# Side-chain preferences of a minibinder against thioredoxin

A tryptophan just before the catalytic cysteine pair marks the binding site on the target, thiol reductase thioredoxin from Pseudomonadota. The binder is a helical miniprotein of 86 residues. All structures and binding effects here are model predictions, and experiments might show otherwise.

Target sequence: MSYTNQYTPETLSRDELDQTAGPMVIEFGTNWCGFCQGAQADIRAAMDKHPDVRHVKVEDGKGRRLGRTFGVKLWPTLIFLRNGEEMARLVRPESSNNIEGALRKIQ

Starting binder: DEEENPDEKEVLRFYKGSKKFLKSYGLSISLKDFQNGMKEIFELNGGELSTASDLAYWFMRKLLTDEKDDKMFDDFEKMFKELEKQ

Folding the sequences together gives this model.
Amino acid sequence: MSYTNQYTPETLSRDELDQTAGPMVIEFGTNWCGFCQGAQADIRAAMDKHPDVRHVKVEDGKGRRLGRTFGVKLWPTLIFLRNGEEMARLVRPESSNNIEGALRKIQ
Amino acid sequence: DEEENPDEKEVLRFYKGSKKFLKSYGLSISLKDFQNGMKEIFELNGGELSTASDLAYWFMRKLLTDEKDDKMFDDFEKMFKELEKQ
């Protein structure tokens, strides 16, 4: 699994995510958001060290359901899932170490 | 107008539409709380959301997310899309 540069429209429902096995990070954001853009280096650095963790970047915005079901109110928000269970979340992560700490909770 | 803030007429228009929507679900909101909510959205997003439409939308989405009602949210999305066309 590789790091991606683009937030794309959701392809999975909340129910499908709740039933997905293994460690996963769902990153909600927008491609134009300055906070999102500013966080990418730290997110990439952390995720590159954890290639076994599935990383999905989902676009949030007007009419987008998935972000709402997770209660996303600010961008970027990272949701850390283990076998569909949310073990941690980070809103506007401040460092790659911060992200690494959350990743340890789902591996 | 040379202001960085949303046009007062547009704020009032989005408020009235949102108030009517909330009333149909037995809820209410004052203009003051609506305006304060929009201001909070503006500040939390570093000014990247600044139009009356964007601020009203995200304030309402934040408010409705706490209701945990997917049908209500879907109805809101339809209503708000119509408000934006006006």

Each variant is made from and compared with the current lead, initially the starting binder. Mutations always refer to the binder, and target residues are identified as such.

## Helix 3 and its flanking contacts

Variant 1, R61Y, replaces a helix 3 arginine that forms a salt bridge with target Asp60, hydrogen-bonds to the backbone of target Gly61 and rests against target Arg68. It is predicted to weaken binding greatly, and the model cannot place the binder reliably. Tyrosine probably fails to replace the charge pairing with the aspartate.

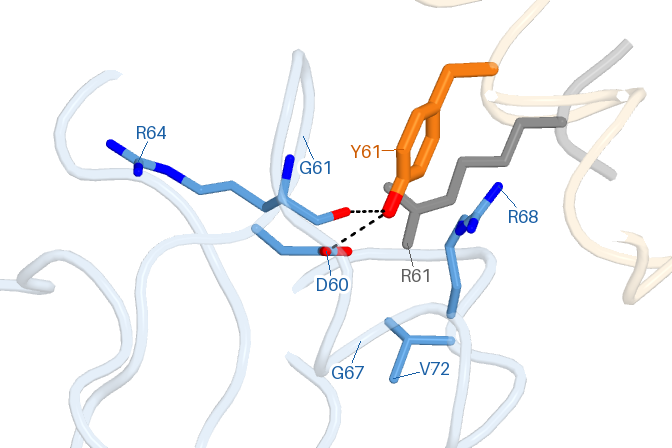
R61Y near target Asp60, Gly61 and Arg68, with the old side chain gray, the new one orange and target residues blue. Each close-up shows one of several predicted models, with close polar atoms joined by dashes; a bond that most other predictions lack is treated as absent in the text.

Variant 2 is E48F/W58F/D70Y. The binder's loop residue Glu48 touches target Trp32 and hydrogen-bonds to the target Gly34 backbone, Trp58 in helix 3 lies against target Gly61 and Trp75, and Asp70 in helix 4 pairs with target Arg65 and Arg68. The predicted loss is large, with no dependable complex. Trading acids for aromatic rings may suit this basic surface poorly, although no mutation is isolated.

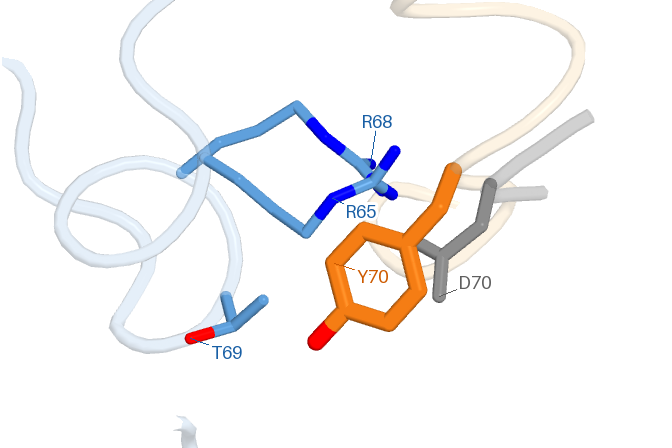
D70Y, overlaid on the lead's pose, beside target Arg65 and Arg68.

Variant 3 combines G46S/Y57F/D66T/E84I. Binder Gly46, in the loop, grazes target Phe35, while Tyr57 contacts target Lys62 and hydrogen-bonds to the target Gly63 backbone. Binder Asp66 and Glu84 form salt bridges with target Lys73 and Lys62, respectively. By the model, this variant is far less likely to bind. Its placement is uncertain, plausibly because the hydroxyl and both acids go together.

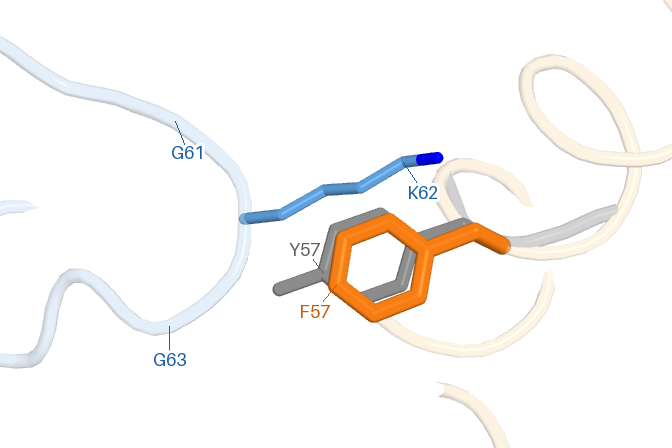
Y57F, overlaid on the lead's pose, near target Lys62 and Gly63.

Variant 4, E48Q/S50N/W58Y/T65I, alters the contacts of Glu48 with target Trp32 and Gly34, Trp58 with target Gly61 and Trp75, and Thr65 with target Gly71. Binder Ser50, in the loop, has no lasting partner. A large predicted loss follows. Without a trustworthy pose, contacts cannot explain it.

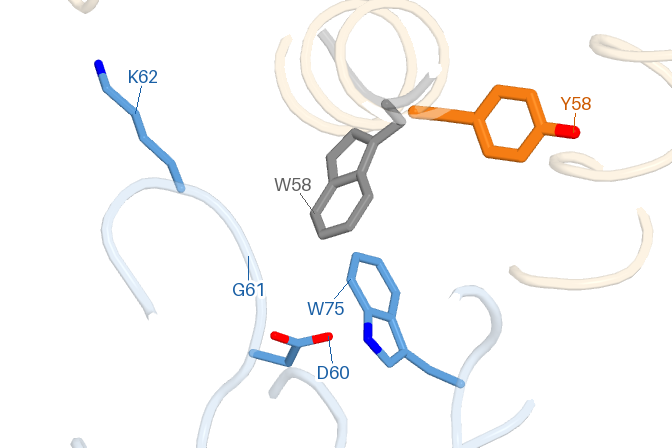
W58Y beside target Gly61, Lys62 and Trp75.

Variant 5, E48Q/D70E/E77D, changes the acids facing target Gly34, the target Arg65/Arg68 pair and the target Gly63 backbone, respectively. Binding is predicted to weaken, and no clear arrangement emerges. These mutations are conservative, so side-chain reach or the charge at binder position 48 may matter.

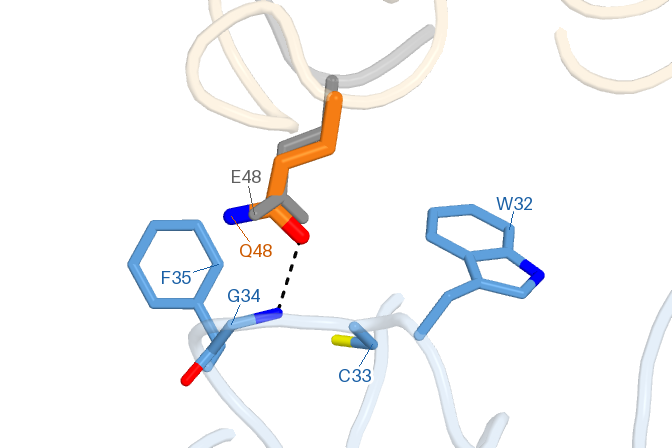
E48Q beside target Trp32, Cys33 and Gly34.

Variant 6, Y57M, removes only the helix 3 ring that lies along target Lys62 and bonds to the target Gly63 backbone. The model finds binding much less likely and settles on no pose. Flexible methionine presumably cannot stand in for the flat ring and its hydroxyl.

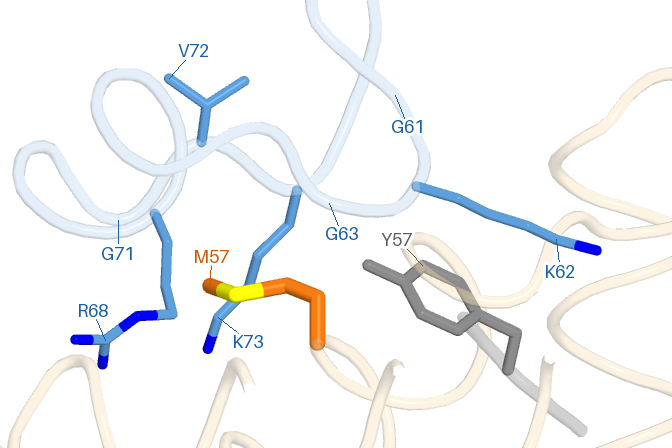
Y57M, overlaid on the lead's pose, near target Lys62 and Gly63.

Variant 7 is N45D/D54A/D70N/F73V. In the binder, Asn45 of helix 2 brushes target Phe35 and Arg92, Asp54 pairs with target Lys62, Asp70 pairs with target Arg65 and Arg68, and Phe73 leans on the latter arginine. The result is a large predicted loss with unresolved geometry. Neutralizing salt-bridging acids is one possible cause.

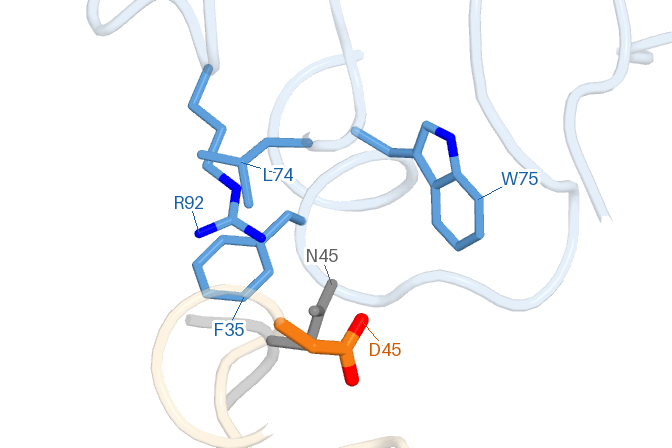
N45D, overlaid on the lead's pose, near target Phe35 and Arg92.

Variant 8, W58Y/D70M/F73L/K81E, changes the tryptophan against target Gly61 and Trp75, the helix 4 pair facing target Arg65 and Arg68, and a lysine with no stable contact. Predicted binding falls sharply. No reliable complex is available to show which mutation is responsible.

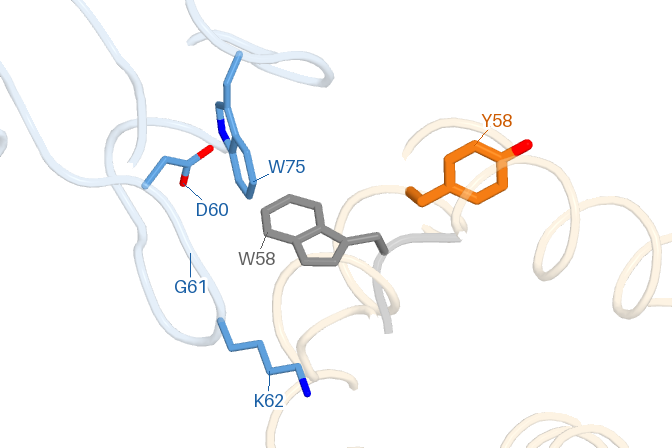
W58Y, overlaid on the lead's pose, near target Gly61 and Trp75.

## The target loop from Gly71 to Trp75

Variant 9, K62H, replaces the binder's own Lys62, which sits in helix 3 against target Lys73. It is far more likely to bind, by the model, and becomes the current lead. The histidine hydrogen-bonds to the backbone of target Lys73 and contacts both that residue and target Leu74. Binder Arg61 gains a bond to the target Val72 backbone, while Tyr57 loses its bond to target Gly63. Relief of repulsion between the lysines, together with the new contacts, probably explains the gain.

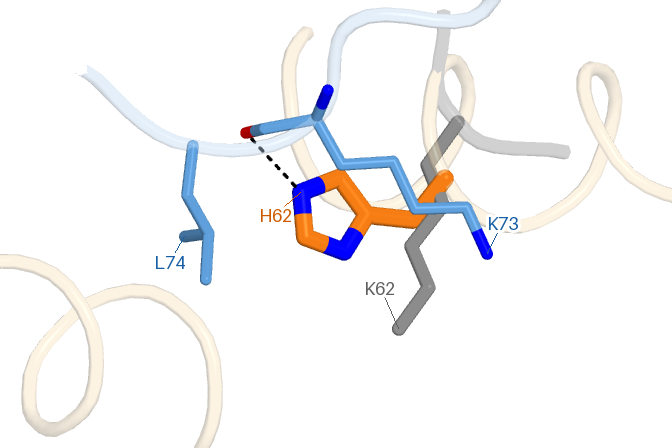
K62H beside target Lys73 and Leu74.

Variant 10 is N45H/W58Y/H62S/T65I. Beforehand, Asn45 skims target Phe35, Leu74 and Arg92, Trp58 meets target Gly61 and Trp75, His62 engages target Lys73 and Leu74, and Thr65 touches target Gly71 and Lys73. The set is predicted to strengthen binding and is carried forward.

His45 now lies against target Leu74 and Trp75, and Tyr58 keeps the tryptophan's partners while adding contact with target Lys62 and a hydrogen bond to its backbone. Ser62 retains only contact with target Lys73, and Ile65 extends to target Arg68. Hydrogen bonds from Ser53 to target Lys62 and from Arg61 to target Gly61 disappear, but improved packing may outweigh them. W58Y and T65I also occur in variant 4, so their presence alone does not decide an outcome.

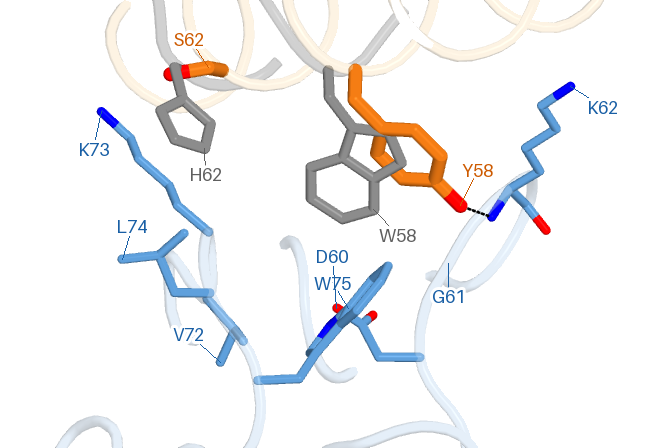
W58Y/H62S near target Gly61, Lys62, Lys73 and Trp75.

Variant 11, H45Q/E48D/Y57H, alters His45 against target Leu74 and Trp75, Glu48 against target Cys33 and Gly34, and Tyr57, which in this lead touches target Lys62 and again bonds to target Gly63. The predicted loss is large. Gln45 keeps only target Trp75, Asp48 holds the target Gly34 bond but shifts to target Trp32, and His57 keeps target Lys62 without the backbone bond. Ser62 also leaves target Lys73, and Asp70 loses a backbone hydrogen bond with target Arg68, suggesting a general loosening.

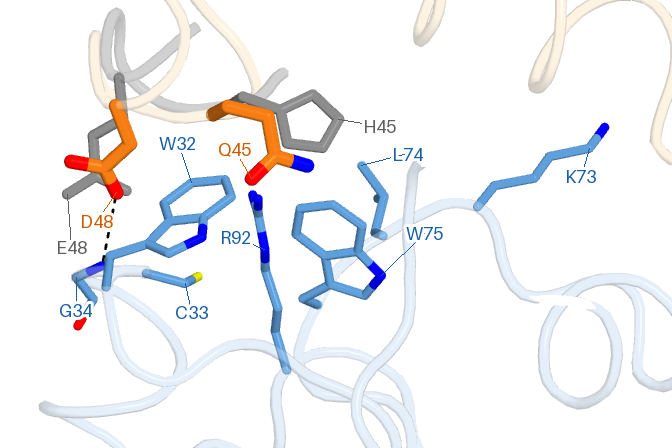
H45Q/E48D near target Trp32, Gly34, Leu74 and Trp75.

Variant 12 is L44V/S62W/I65D/F73Y. Leu44 in helix 2 touches target Leu74 and makes a backbone hydrogen bond with target Arg92. Ser62, Ile65 and Phe73 together cover target Arg68, Gly71 and Lys73. The model rates binding far less likely and gives no dependable placement. Tryptophan may crowd the target loop, or aspartate may be costly to bury.

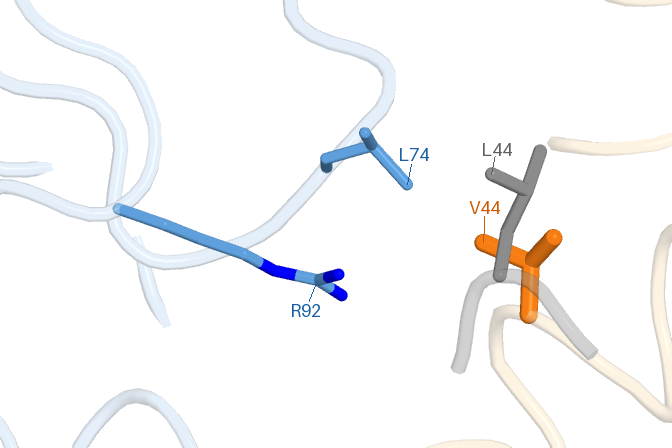
L44V, overlaid on the lead's pose, near target Leu74 and Arg92.

## Helix 4 and the target arginines

Variant 13, E2P/D70M/F73E, changes Glu2, which has no persistent target contact, Asp70, paired with target Arg65 and Arg68, and Phe73, resting on target Arg68. A predicted gain makes it the current lead. Met70 lies along target Arg65 and Thr69, Glu73 forms a salt bridge with target Arg68, and Pro2 remains unengaged. The Ser53 and Arg61 hydrogen bonds lost in variant 10 return, although binder Arg61 now sits near the like charge of target Arg68. Moving the acid plausibly preserves charge pairing while freeing position 70 for packing.

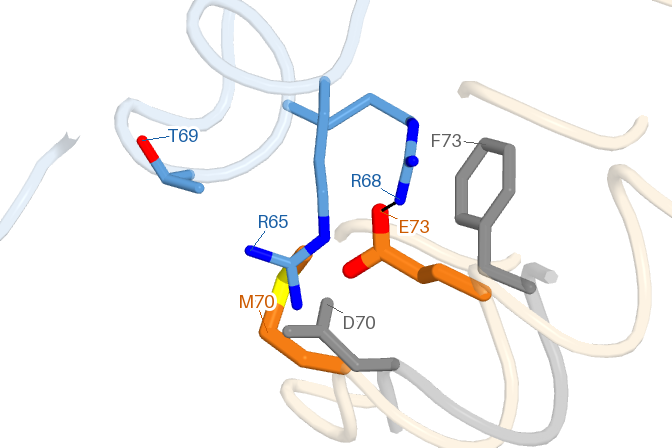
D70M/F73E beside target Arg65, Arg68 and Thr69.

Variant 14, H45N/A52V/M70E, replaces His45 on target Leu74 and Trp75, Met70 on target Arg65 and Thr69, and the unengaged Ala52 in helix 3. It is predicted to weaken binding. Asn45 only grazes the target, Val52 finds no partner, and Glu70 pairs with target Arg65, while binder Glu77 stops packing against target Arg68. The added salt bridge apparently does not repay the lost packing.

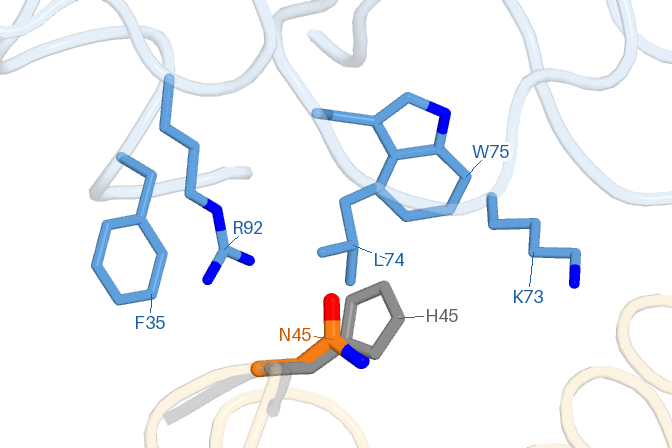
H45N near target Phe35, Leu74, Trp75 and Arg92.

## The rim near target Trp32 and Leu74

Variant 15, L49W/Y57H/E84Y, changes the loop leucine on target Trp32, along with the tyrosine and salt-bridging glutamate around target Lys62. Binding becomes much less likely, by the model, and the pose is undetermined. Every variant that replaces Tyr57 fares poorly, which suggests a role for Y57H without excluding the other mutations.

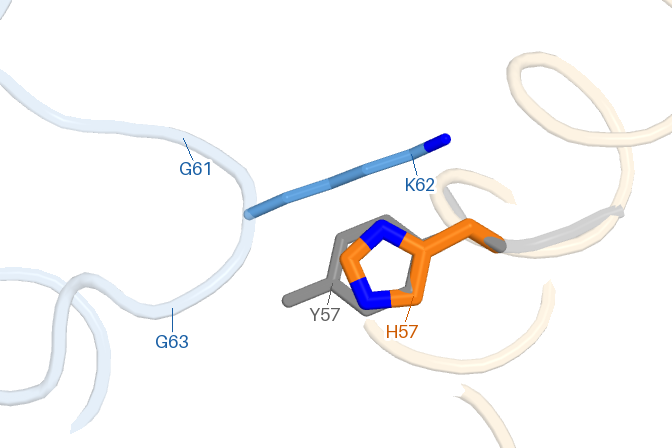
Y57H, overlaid on the lead's pose, near target Lys62 and Gly63.

Variant 16 is E48L/D54L/M70F/D74E. Glu48 meets target Cys33 and Gly34, Asp54 pairs with target Lys62, Met70 covers target Arg65 and Thr69, and Asp74 pairs with target Arg65 and Arg68. A large loss is predicted. Leu48 touches target Trp32 without a hydrogen bond, Phe70 keeps only target Arg65, and Leu54 and Glu74 scarcely reach their partners. Contacts of Ser53, Arg61 and Ser62 with target Lys62, Val72 and Lys73, respectively, also lapse. Erosion of the polar network is the likely cause.

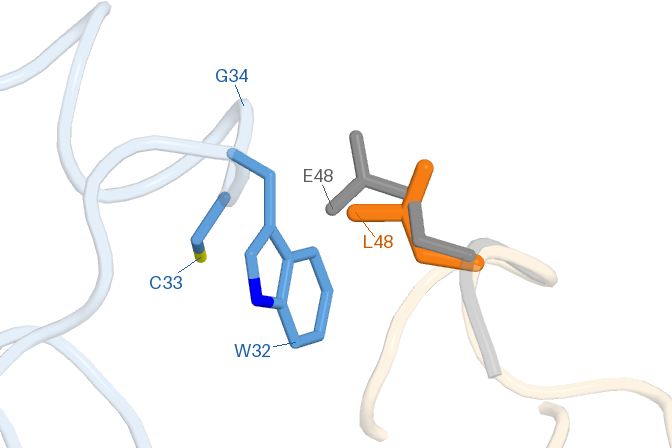
E48L beside target Trp32, Cys33 and Gly34.

Variant 17, L44E, replaces the helix 2 leucine that touches target Leu74 and has a backbone bond with target Arg92. Predicted binding is essentially unchanged, and the current lead is kept. Glu44 preserves the bond but loses the packing, while Ser62 gains a backbone hydrogen bond with target Lys73. Either the leucine contact contributes little or the new bond compensates.

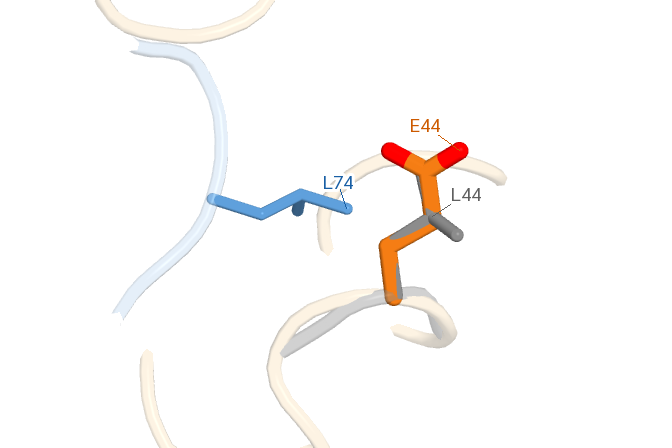
L44E beside target Leu74.

## The whole interface

The best design overall is variant 13, which carries E2P/N45H/W58Y/K62S/T65I/D70M/F73E relative to the start. By the model, it is far more likely to bind than the starting binder, and its interface is confidently placed.

Final binder: DPEENPDEKEVLRFYKGSKKFLKSYGLSISLKDFQNGMKEIFELHGGELSTASDLAYYFMRSLLIDEKDMKMEDDFEKMFKELEKQ

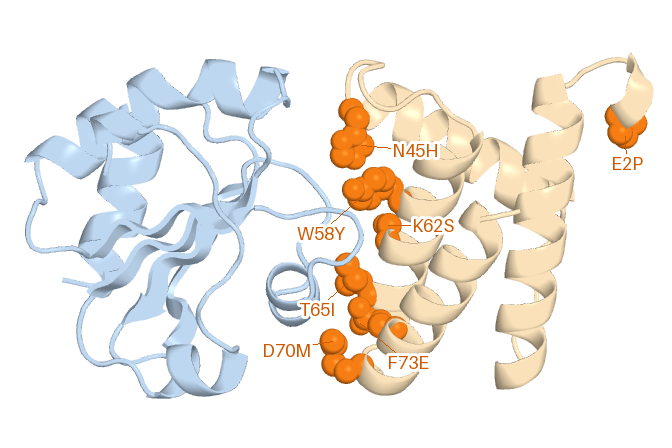
The final complex, with the target pale blue, the binder pale orange and side chains that differ from the start as orange spheres.

The predictions favor a binder that meets this basic surface with well-placed acids: Asp54 and Glu84 at target Lys62, Asp66 at target Lys73, and Glu73, Asp74 and Glu77 around target Arg65 and Arg68. Single mutations give the clearest support for keeping Tyr57 against target Lys62 and Arg61 against target Asp60, and for avoiding lysine at binder position 62, where histidine or serine is accommodated.

With less certainty, because they arrive in groups, the predictions also favor His45 and Tyr58 around target Trp75, Ile65 against target Gly71 and Lys73, and Met70 accompanied by an acid at position 73. The leads all retain Glu48 and Leu49 by target Trp32 to Gly34, whereas binder position 44 accepts leucine or glutamate. Combinations that strip interface acids without replacement, or that press a bulky ring and a further charge against the target's Gly71 to Lys73 stretch, are disfavored.